Substitutions in a minibinder against a nitrate reductase delta subunit

The target is the nitrate reductase delta subunit from Sulfolobaceae.

Target sequence: MNLLEVIGDLLEYPREWIKRKETIMNLVSESLSPNKYLIFEFLKSVSNYKELDLEEIYVSTFDNSDYTTLYMTYYITGEEKSRAKTPKRGFLLAWLKSRTKVNSNELPDYLPLLLKYLSNTEDEEVKKLIQEPMKILSDRLKEKNSVFYPLVLAAYLELYGGEDRR

Starting minibinder, 84 residues: GVRQAIRDFVAEHMPDIEFNAEEVQAVADDLDIQDVLREYLAAKADLAEAGGDRKRRKAAKRRVRGLTIQLRHMGRKAVRRQLL

A model of the two together, with the target as the first chain:
């Protein structure tokens, strides 16, 4: 089982996955990856929240904060606001769109979209592009003691953890 | 109208975010957001009419909170889709 697709689902707005939590937990349990325990850590933590509380935490963490945005090009360009339109960001978004070819209403640098893309496509250029952004996001979530930190850490380790053993 | 309701919502619930006129218009043109905004305004009116009725007031507050969170999520995403 590819954990990247599951992590992508869990990083969506909670209303999109919360009713499938037991199904997701069962899928994760079948994985041979040691990173599954980080996903279990997340699922155990959120089981103590009412759905509306989790939704508020999600919005405050990702939608209403530039610091921990789920839009990866923000971390590359270094602008103060995550929605700033610049030539460099425009180029990166167009480049990502052309590679992923995903028909979505989301911007092509949206992390859940990219994780699902990488779950079924070996694209070393996209993987390389988002490595530092994911590290920055992970570090910032850890700094804030975010419930979402284990999910992003798990995705990072799934993508990059094995490369140190070559 | 709708644009002013959006500006009022952002000022009240998203004070760290400044939407320019184009961003407000993009949010205002989203049909799904229009529907949720209508429900939000209705829920706020119900809360105002609940007065001291604790059960009605508690239910209205919960509905307003849920719609507020939903609008914060939808509005932010709609603005970002306009970046390209």
């Amino acid at each position: 089982m590819n954990l990247l697709e599951v992590i992508g689902d869990l990083l969506e707005y909670p209303r999109e996955w919360i009713k499938r939590k037991e199904t997701i937990m069962n899928l994760v349990s079948e994985s041979l990856s040691p990173n599954k325990y980080l996903i279990f850590e997340f699922l155990k933590s959120v089981s103590n929240y009412k759905e509306l509380d989790l939704e508020e935490i999600y919005v405050s963490t990702f939608d209403n904060s530039d610091y921990t945005t789920l839009y990866m090009t923000y971390y590359i360009t270094g602008e103060e606001k995550s929605r700033a339109k610049t030539p460099k960001r425009g180029f990166l978004l167009a480049w990502l769109k052309s590679r992923t070819k995903v028909n979505s209403n989301e911007l092509p640098d949206y992390l859940p979209l990219l994780l699902k893309y990488l779950s079924n496509t070996e694209d070393e250029e996209v993987k390389k592009l988002i490595q530092e952004p994911m590290k920055i996001l992970s570090d910032r979530l850890k700094e804030k003691n975010s419930v979402f930190y284990p999910l992003v850490l798990a995705a990072y380790l799934e993508l990059y953890g094995g490369e140190d053993r070559r | 109208g709708v644009r002013q309701a959006i500006r009022d919502f952002v000022a009240e619930h998203m004070p760290d975010i400044e939407f320019n006129a184009e961003e407000v218009q993009a949010v205002a043109d989203d049909l799904d957001i229009q529907d949720v905004l209508r429900e939000y305004l209705a829920a706020k009116a119900d809360l105002a009419e609940a007065g001291g009725d604790r059960k009605r007031r508690k239910a209205a507050k919960r509905r307003v909170r849920g719609l507020t969170i939903q609008l914060r999520h939808m509005g932010r995403k709609a603005v970002r889709r306009q970046l390209l």

All structures and binding effects described here come from computation, not from measurement.

The first trial makes Arg72Gly in the binder's fourth helix, with the starting design as the parent. Arg72 forms a salt bridge with target Glu56, rests against Val59, and hydrogen bonds to Ser60 and Asn64. Predicted binding is weaker. Glycine makes no lasting contact with the target, so the lost interactions probably explain the result, although its flexibility may also loosen the helix.

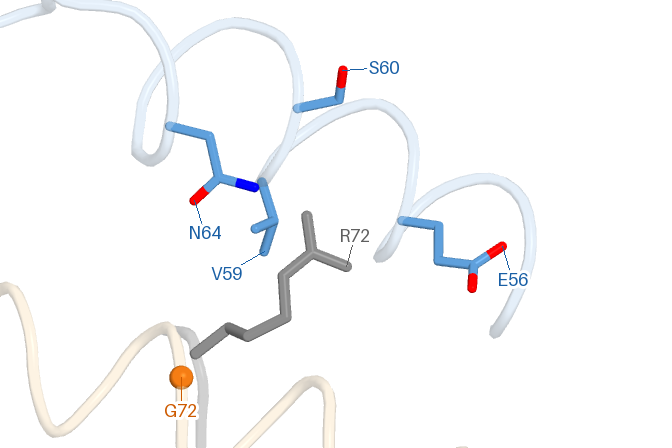
Arg72Gly, with the old side chain in gray, the new residue in orange, and target Glu56, Val59, Ser60 and Asn64 in blue. Here and below, any dashes link polar atoms that lie close in one sampled model; the discussion ignores those that don't recur across predictions.

On the same helix, Gln70Glu replaces a glutamine that hydrogen bonds to target Arg15. The substitution is predicted to be neutral and is not kept. Glu70 forms a salt bridge with Arg15, but the cost of partly removing water from a charged group may cancel that gain.

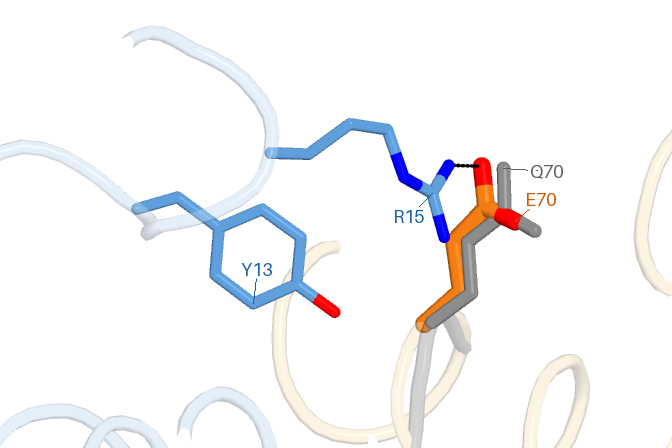
Gln70Glu beside target Tyr13 and Arg15.

Next comes Arg65Phe, also in the fourth helix. Arg65 lies against target Leu52 and forms salt bridges with Asp53 and Glu56. By the model, this variant is far less likely to bind. Phenylalanine still touches Leu52 but cannot pair with either carboxylate, suggesting that nonpolar contact alone is inadequate at this acidic patch.

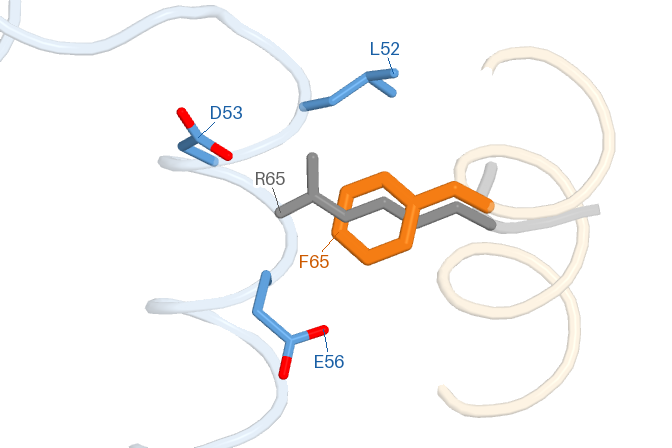
Arg65Phe with target Leu52, Asp53 and Glu56.

Val24Ile changes a residue in the binder's second helix that has no persistent contact with the target. Predicted binding is essentially unchanged, and the parent stays. Isoleucine also lacks a steady partner, so its extra carbon presumably has little bearing on the interface.

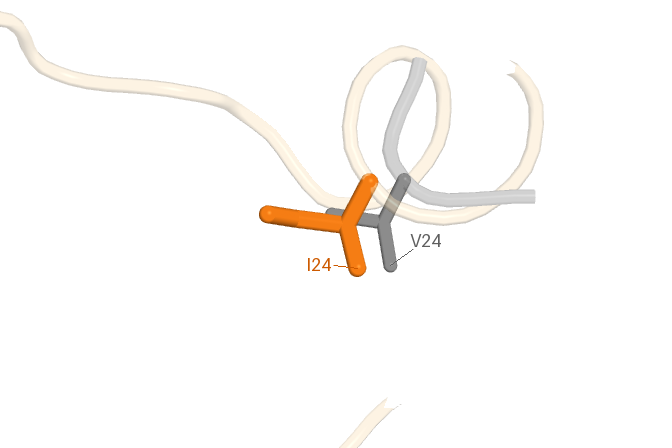
Val24Ile, with no target residue near enough to be shown.

Gln70Arg returns to the glutamine that hydrogen bonds to target Arg15. The predicted effect is neutral, so glutamine remains. The new arginine places a positive charge near Arg15 without evident penalty, perhaps because both long side chains can turn toward water. With amide, acid and base faring alike, this position appears to contribute little.

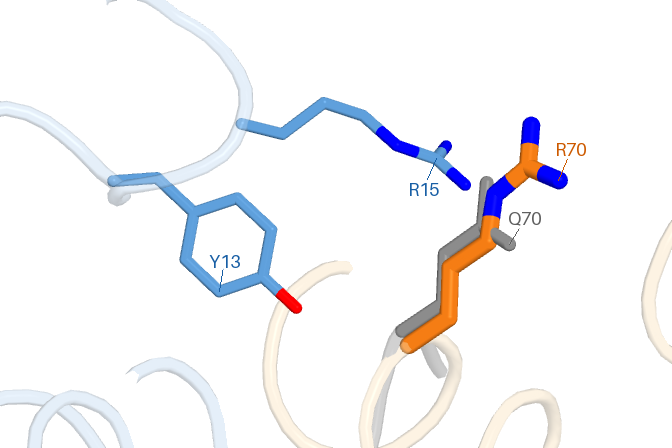
Gln70Arg near target Tyr13 and Arg15.

At the binder's C-terminus, Leu84Val shortens a side chain that touches target Leu107. The variant is about as likely to bind as the parent, by the model, and is set aside. Val84 contacts both Leu93 and Leu107 of the target, so either aliphatic residue seems adequate on this nonpolar surface.

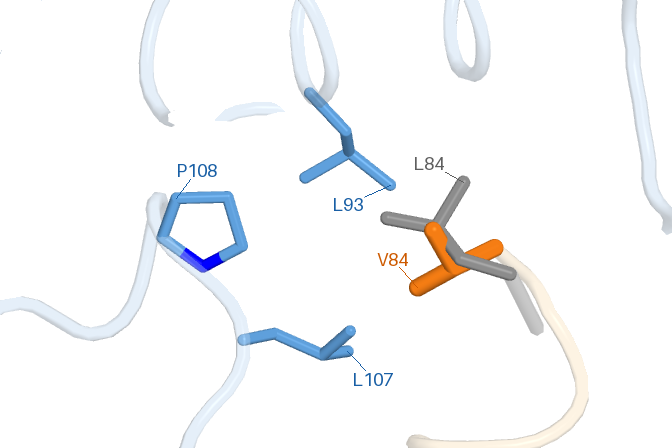
Leu84Val with target Leu93, Leu107 and Pro108.

Arg65Lys exchanges one basic residue for another where arginine meets target Leu52, Asp53 and Glu56. It is predicted to destabilize the complex. Lysine keeps both salt bridges but loses the contact with Leu52. Taken with phenylalanine, this suggests that arginine supplies both charge pairing and packing, and that losing the charge costs more.

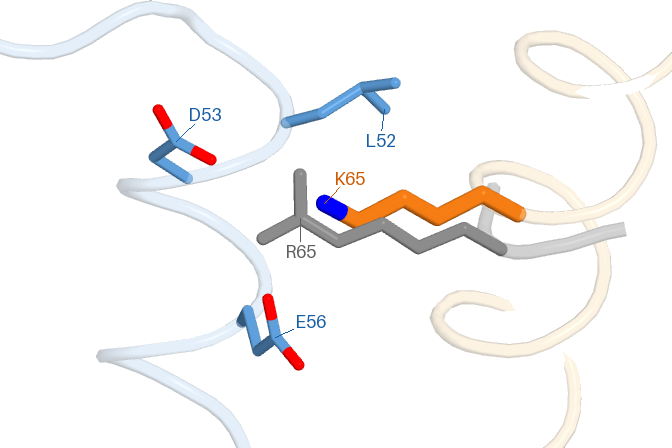
Arg65Lys alongside target Leu52, Asp53 and Glu56.

His73Leu alters a fourth-helix histidine that sits against target Tyr13 and Asp63 and hydrogen bonds to the latter. The substitution is predicted to be deleterious. Leucine touches both residues and adds target Val59, but its side chain cannot form a hydrogen bond. A purely nonpolar group is probably a poor neighbor for the Asp63 carboxylate.

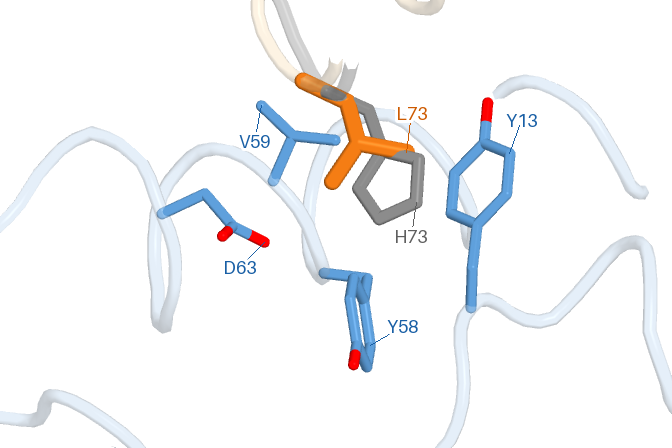
His73Leu among target Tyr13, Tyr58, Val59 and Asp63.

In a binder loop, Ile17Ala trims a side chain that leans on target Asn64. Predicted binding is stronger, and this variant becomes the parent. Ala17 makes a backbone hydrogen bond to target Arg83, while binder Arg76 now touches and hydrogen bonds to Asn64. The smaller residue may let the loop settle more favorably against the target. Some contacts elsewhere are lost, including the salt bridge from binder Arg76 to target Asp66, so this explanation is tentative.

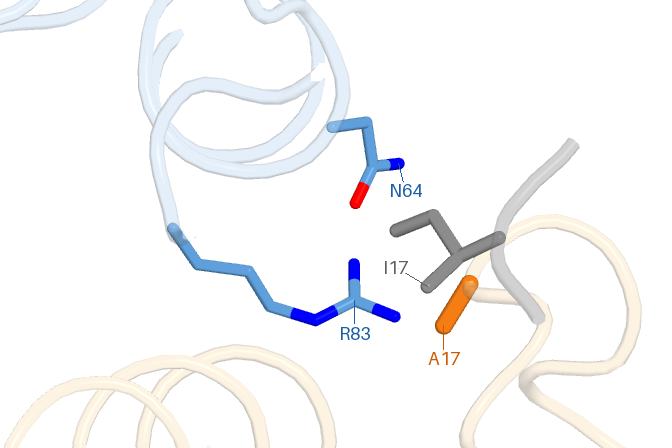
Ile17Ala with target Asn64 and Arg83.

With Ala17 in place, the next trial is Ile69His in the fourth helix, where isoleucine nestles against target Glu55 and Glu56. The model gives much weaker binding. Histidine touches the same two residues, so its own contacts do not explain the drop. Binder Arg72 loses its salt bridge to Glu56, hinting that the flat, polar ring disturbs an arrangement that suits the branched aliphatic side chain.

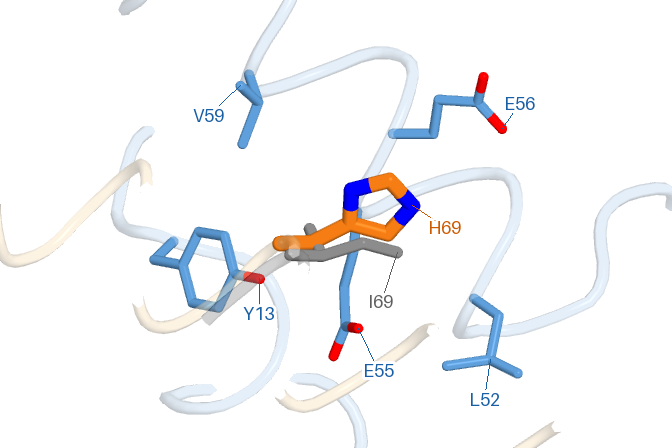
Ile69His amid target Tyr13, Leu52, Glu55, Glu56 and Val59.

His73Trp enlarges the ring that contacts target Tyr13 and hydrogen bonds to Asp63. This substitution is predicted to destabilize the complex greatly. Tryptophan retains those interactions and also reaches target Val59, while binder Arg76 stops packing against target Asn64 and binder Arg80 loses its hydrogen bond to target Ser82. Its bulk may displace these neighbors. Together with leucine, it suggests that position 73 needs both hydrogen bonding and modest size.

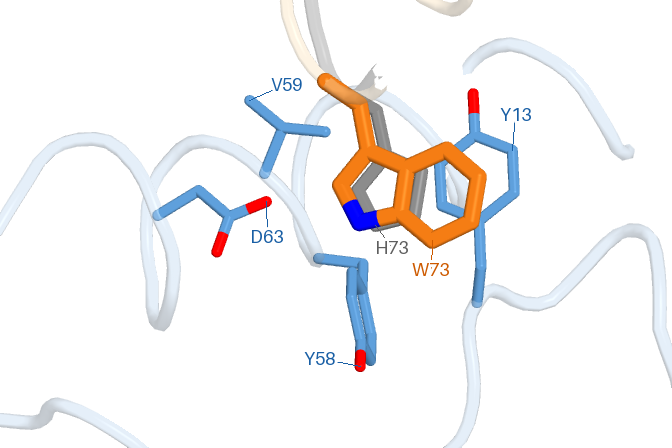
His73Trp with target Tyr13, Tyr58, Val59 and Asp63.

Val79Met lengthens a fourth-helix residue that only grazes target Arg83. The variant is less likely to bind, by the model. Methionine makes fuller contact with Arg83, and other contacts are gained too, so the contacts offer no clear reason. Restraining a flexible side chain might cost more than the added packing returns.

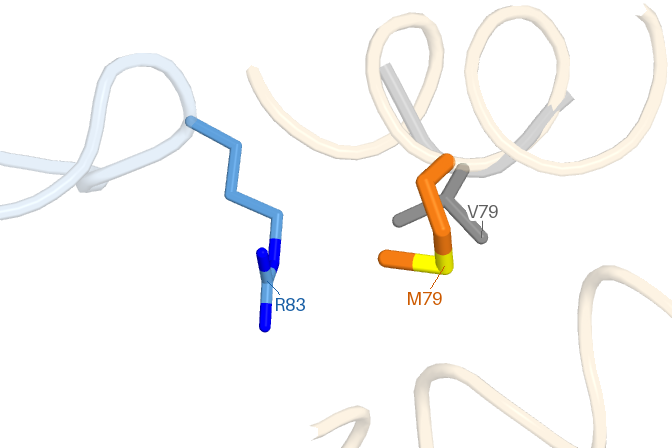
Val79Met next to target Arg83.

Earlier in that helix, Arg62Lys replaces an arginine that rests on target Leu52. Predicted binding holds about level, and the substitution is not carried forward. Lysine preserves the contact, probably because the hydrocarbon stem of either residue can supply it.

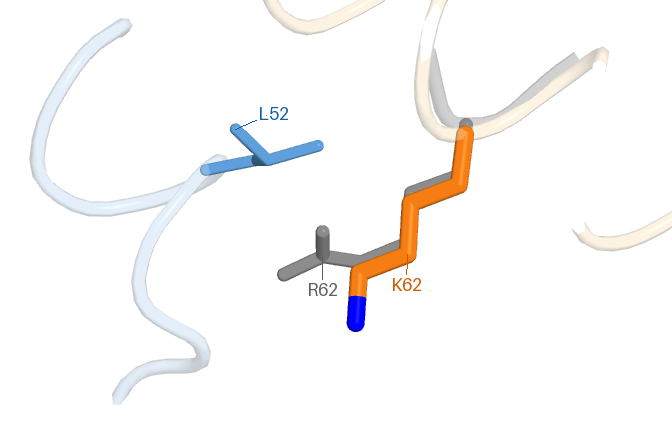
Arg62Lys beside target Leu52.

Arg76Phe changes another fourth-helix arginine. In the parent it lies against target Asp63 and Asn64, hydrogen bonds to Asn64, and sits near the positive charge of target Arg83. The substitution is predicted to be beneficial and joins Ala17 in the new parent. Phe76 keeps the packing against Asp63 and Asn64 without the hydrogen bond. Binder Ile69 gains contact with target Leu52, and binder Arg80 hydrogen bonds to the Asp63 backbone. A plausible reading is that the ring covers this surface while relieving repulsion from Arg83.

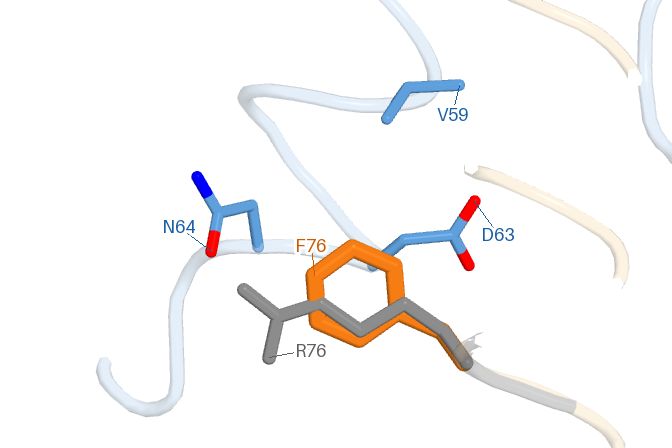
Arg76Phe with target Val59, Asp63 and Asn64.

Glu18Gly removes a side chain from the binder loop. Glu18 forms a salt bridge with target Lys81 and a backbone hydrogen bond to Arg83. The change is predicted to be neutral, and the parent keeps glutamate. Glycine retains the backbone bond, which suggests that the salt bridge adds little.

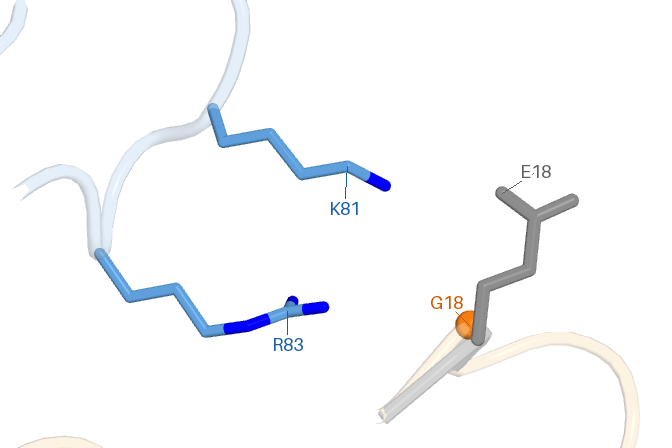
Glu18Gly near target Lys81 and Arg83.

Phe76Ile puts a branched aliphatic residue in place of the ring lying on target Asp63 and Asn64. Binding is predicted to weaken, so phenylalanine stays. Isoleucine touches only Asp63, and binder Arg80 trades its hydrogen bond to that residue's backbone for one to the backbone of target Ser82. Since isoleucine is also uncharged, the advantage of phenylalanine probably involves its shape and reach as well as charge removal.

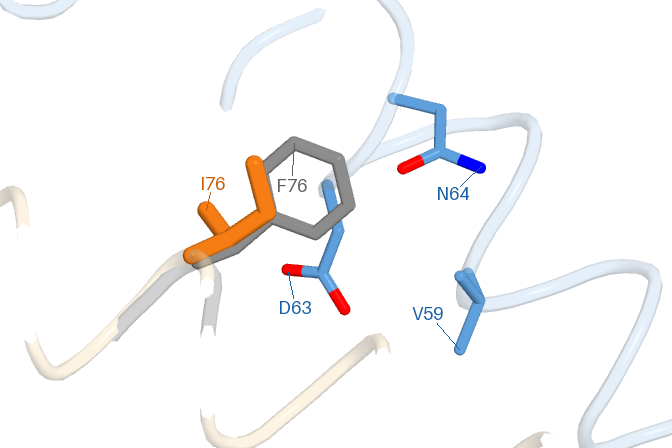
Phe76Ile alongside target Val59, Asp63 and Asn64.

The best design carries Ile17Ala and Arg76Phe. Its predicted binding is far stronger than that of the starting design, and its interface is modelled with confidence.

Final sequence: GVRQAIRDFVAEHMPDAEFNAEEVQAVADDLDIQDVLREYLAAKADLAEAGGDRKRRKAAKRRVRGLTIQLRHMGFKAVRRQLL

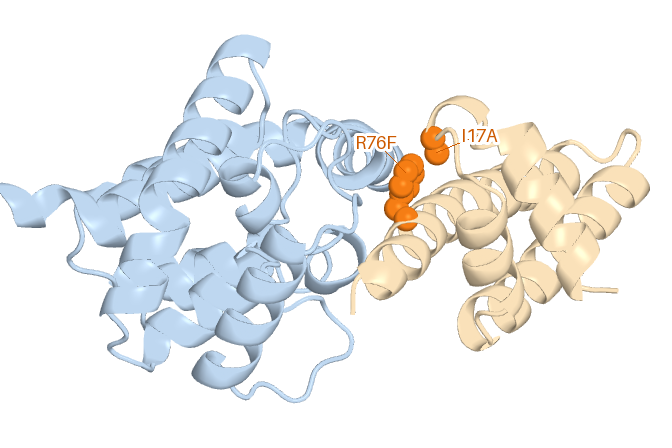
The final complex, with the target in pale blue, the binder in pale orange, and the side chains from Ile17Ala and Arg76Phe as orange spheres.

For this target, the predictions favor an interface carried mainly by the binder's fourth helix. They prefer arginine at 65, to touch target Leu52 while pairing with Asp53 and Glu56, and isoleucine over histidine at 69, against Glu55 and Glu56. Arginine is preferred to glycine at 72. Around target Asp63 and Asn64, they favor a compact, hydrogen-bonding histidine at 73 and an uncharged aromatic ring at 76. In the loop, a small residue at 17 is favored, with the backbone at 17 and 18 bonding to target Arg83.

Binder positions 18, 24, 62, 70 and 84 tolerate the substitutions tried. The predictions argue against giving up either charge or packing at 65, and against leucine or tryptophan at 73, isoleucine at 76 and methionine at 79. An added contact or salt bridge does not by itself strengthen predicted binding; the side chain also appears to need a size and shape that suit its neighbors.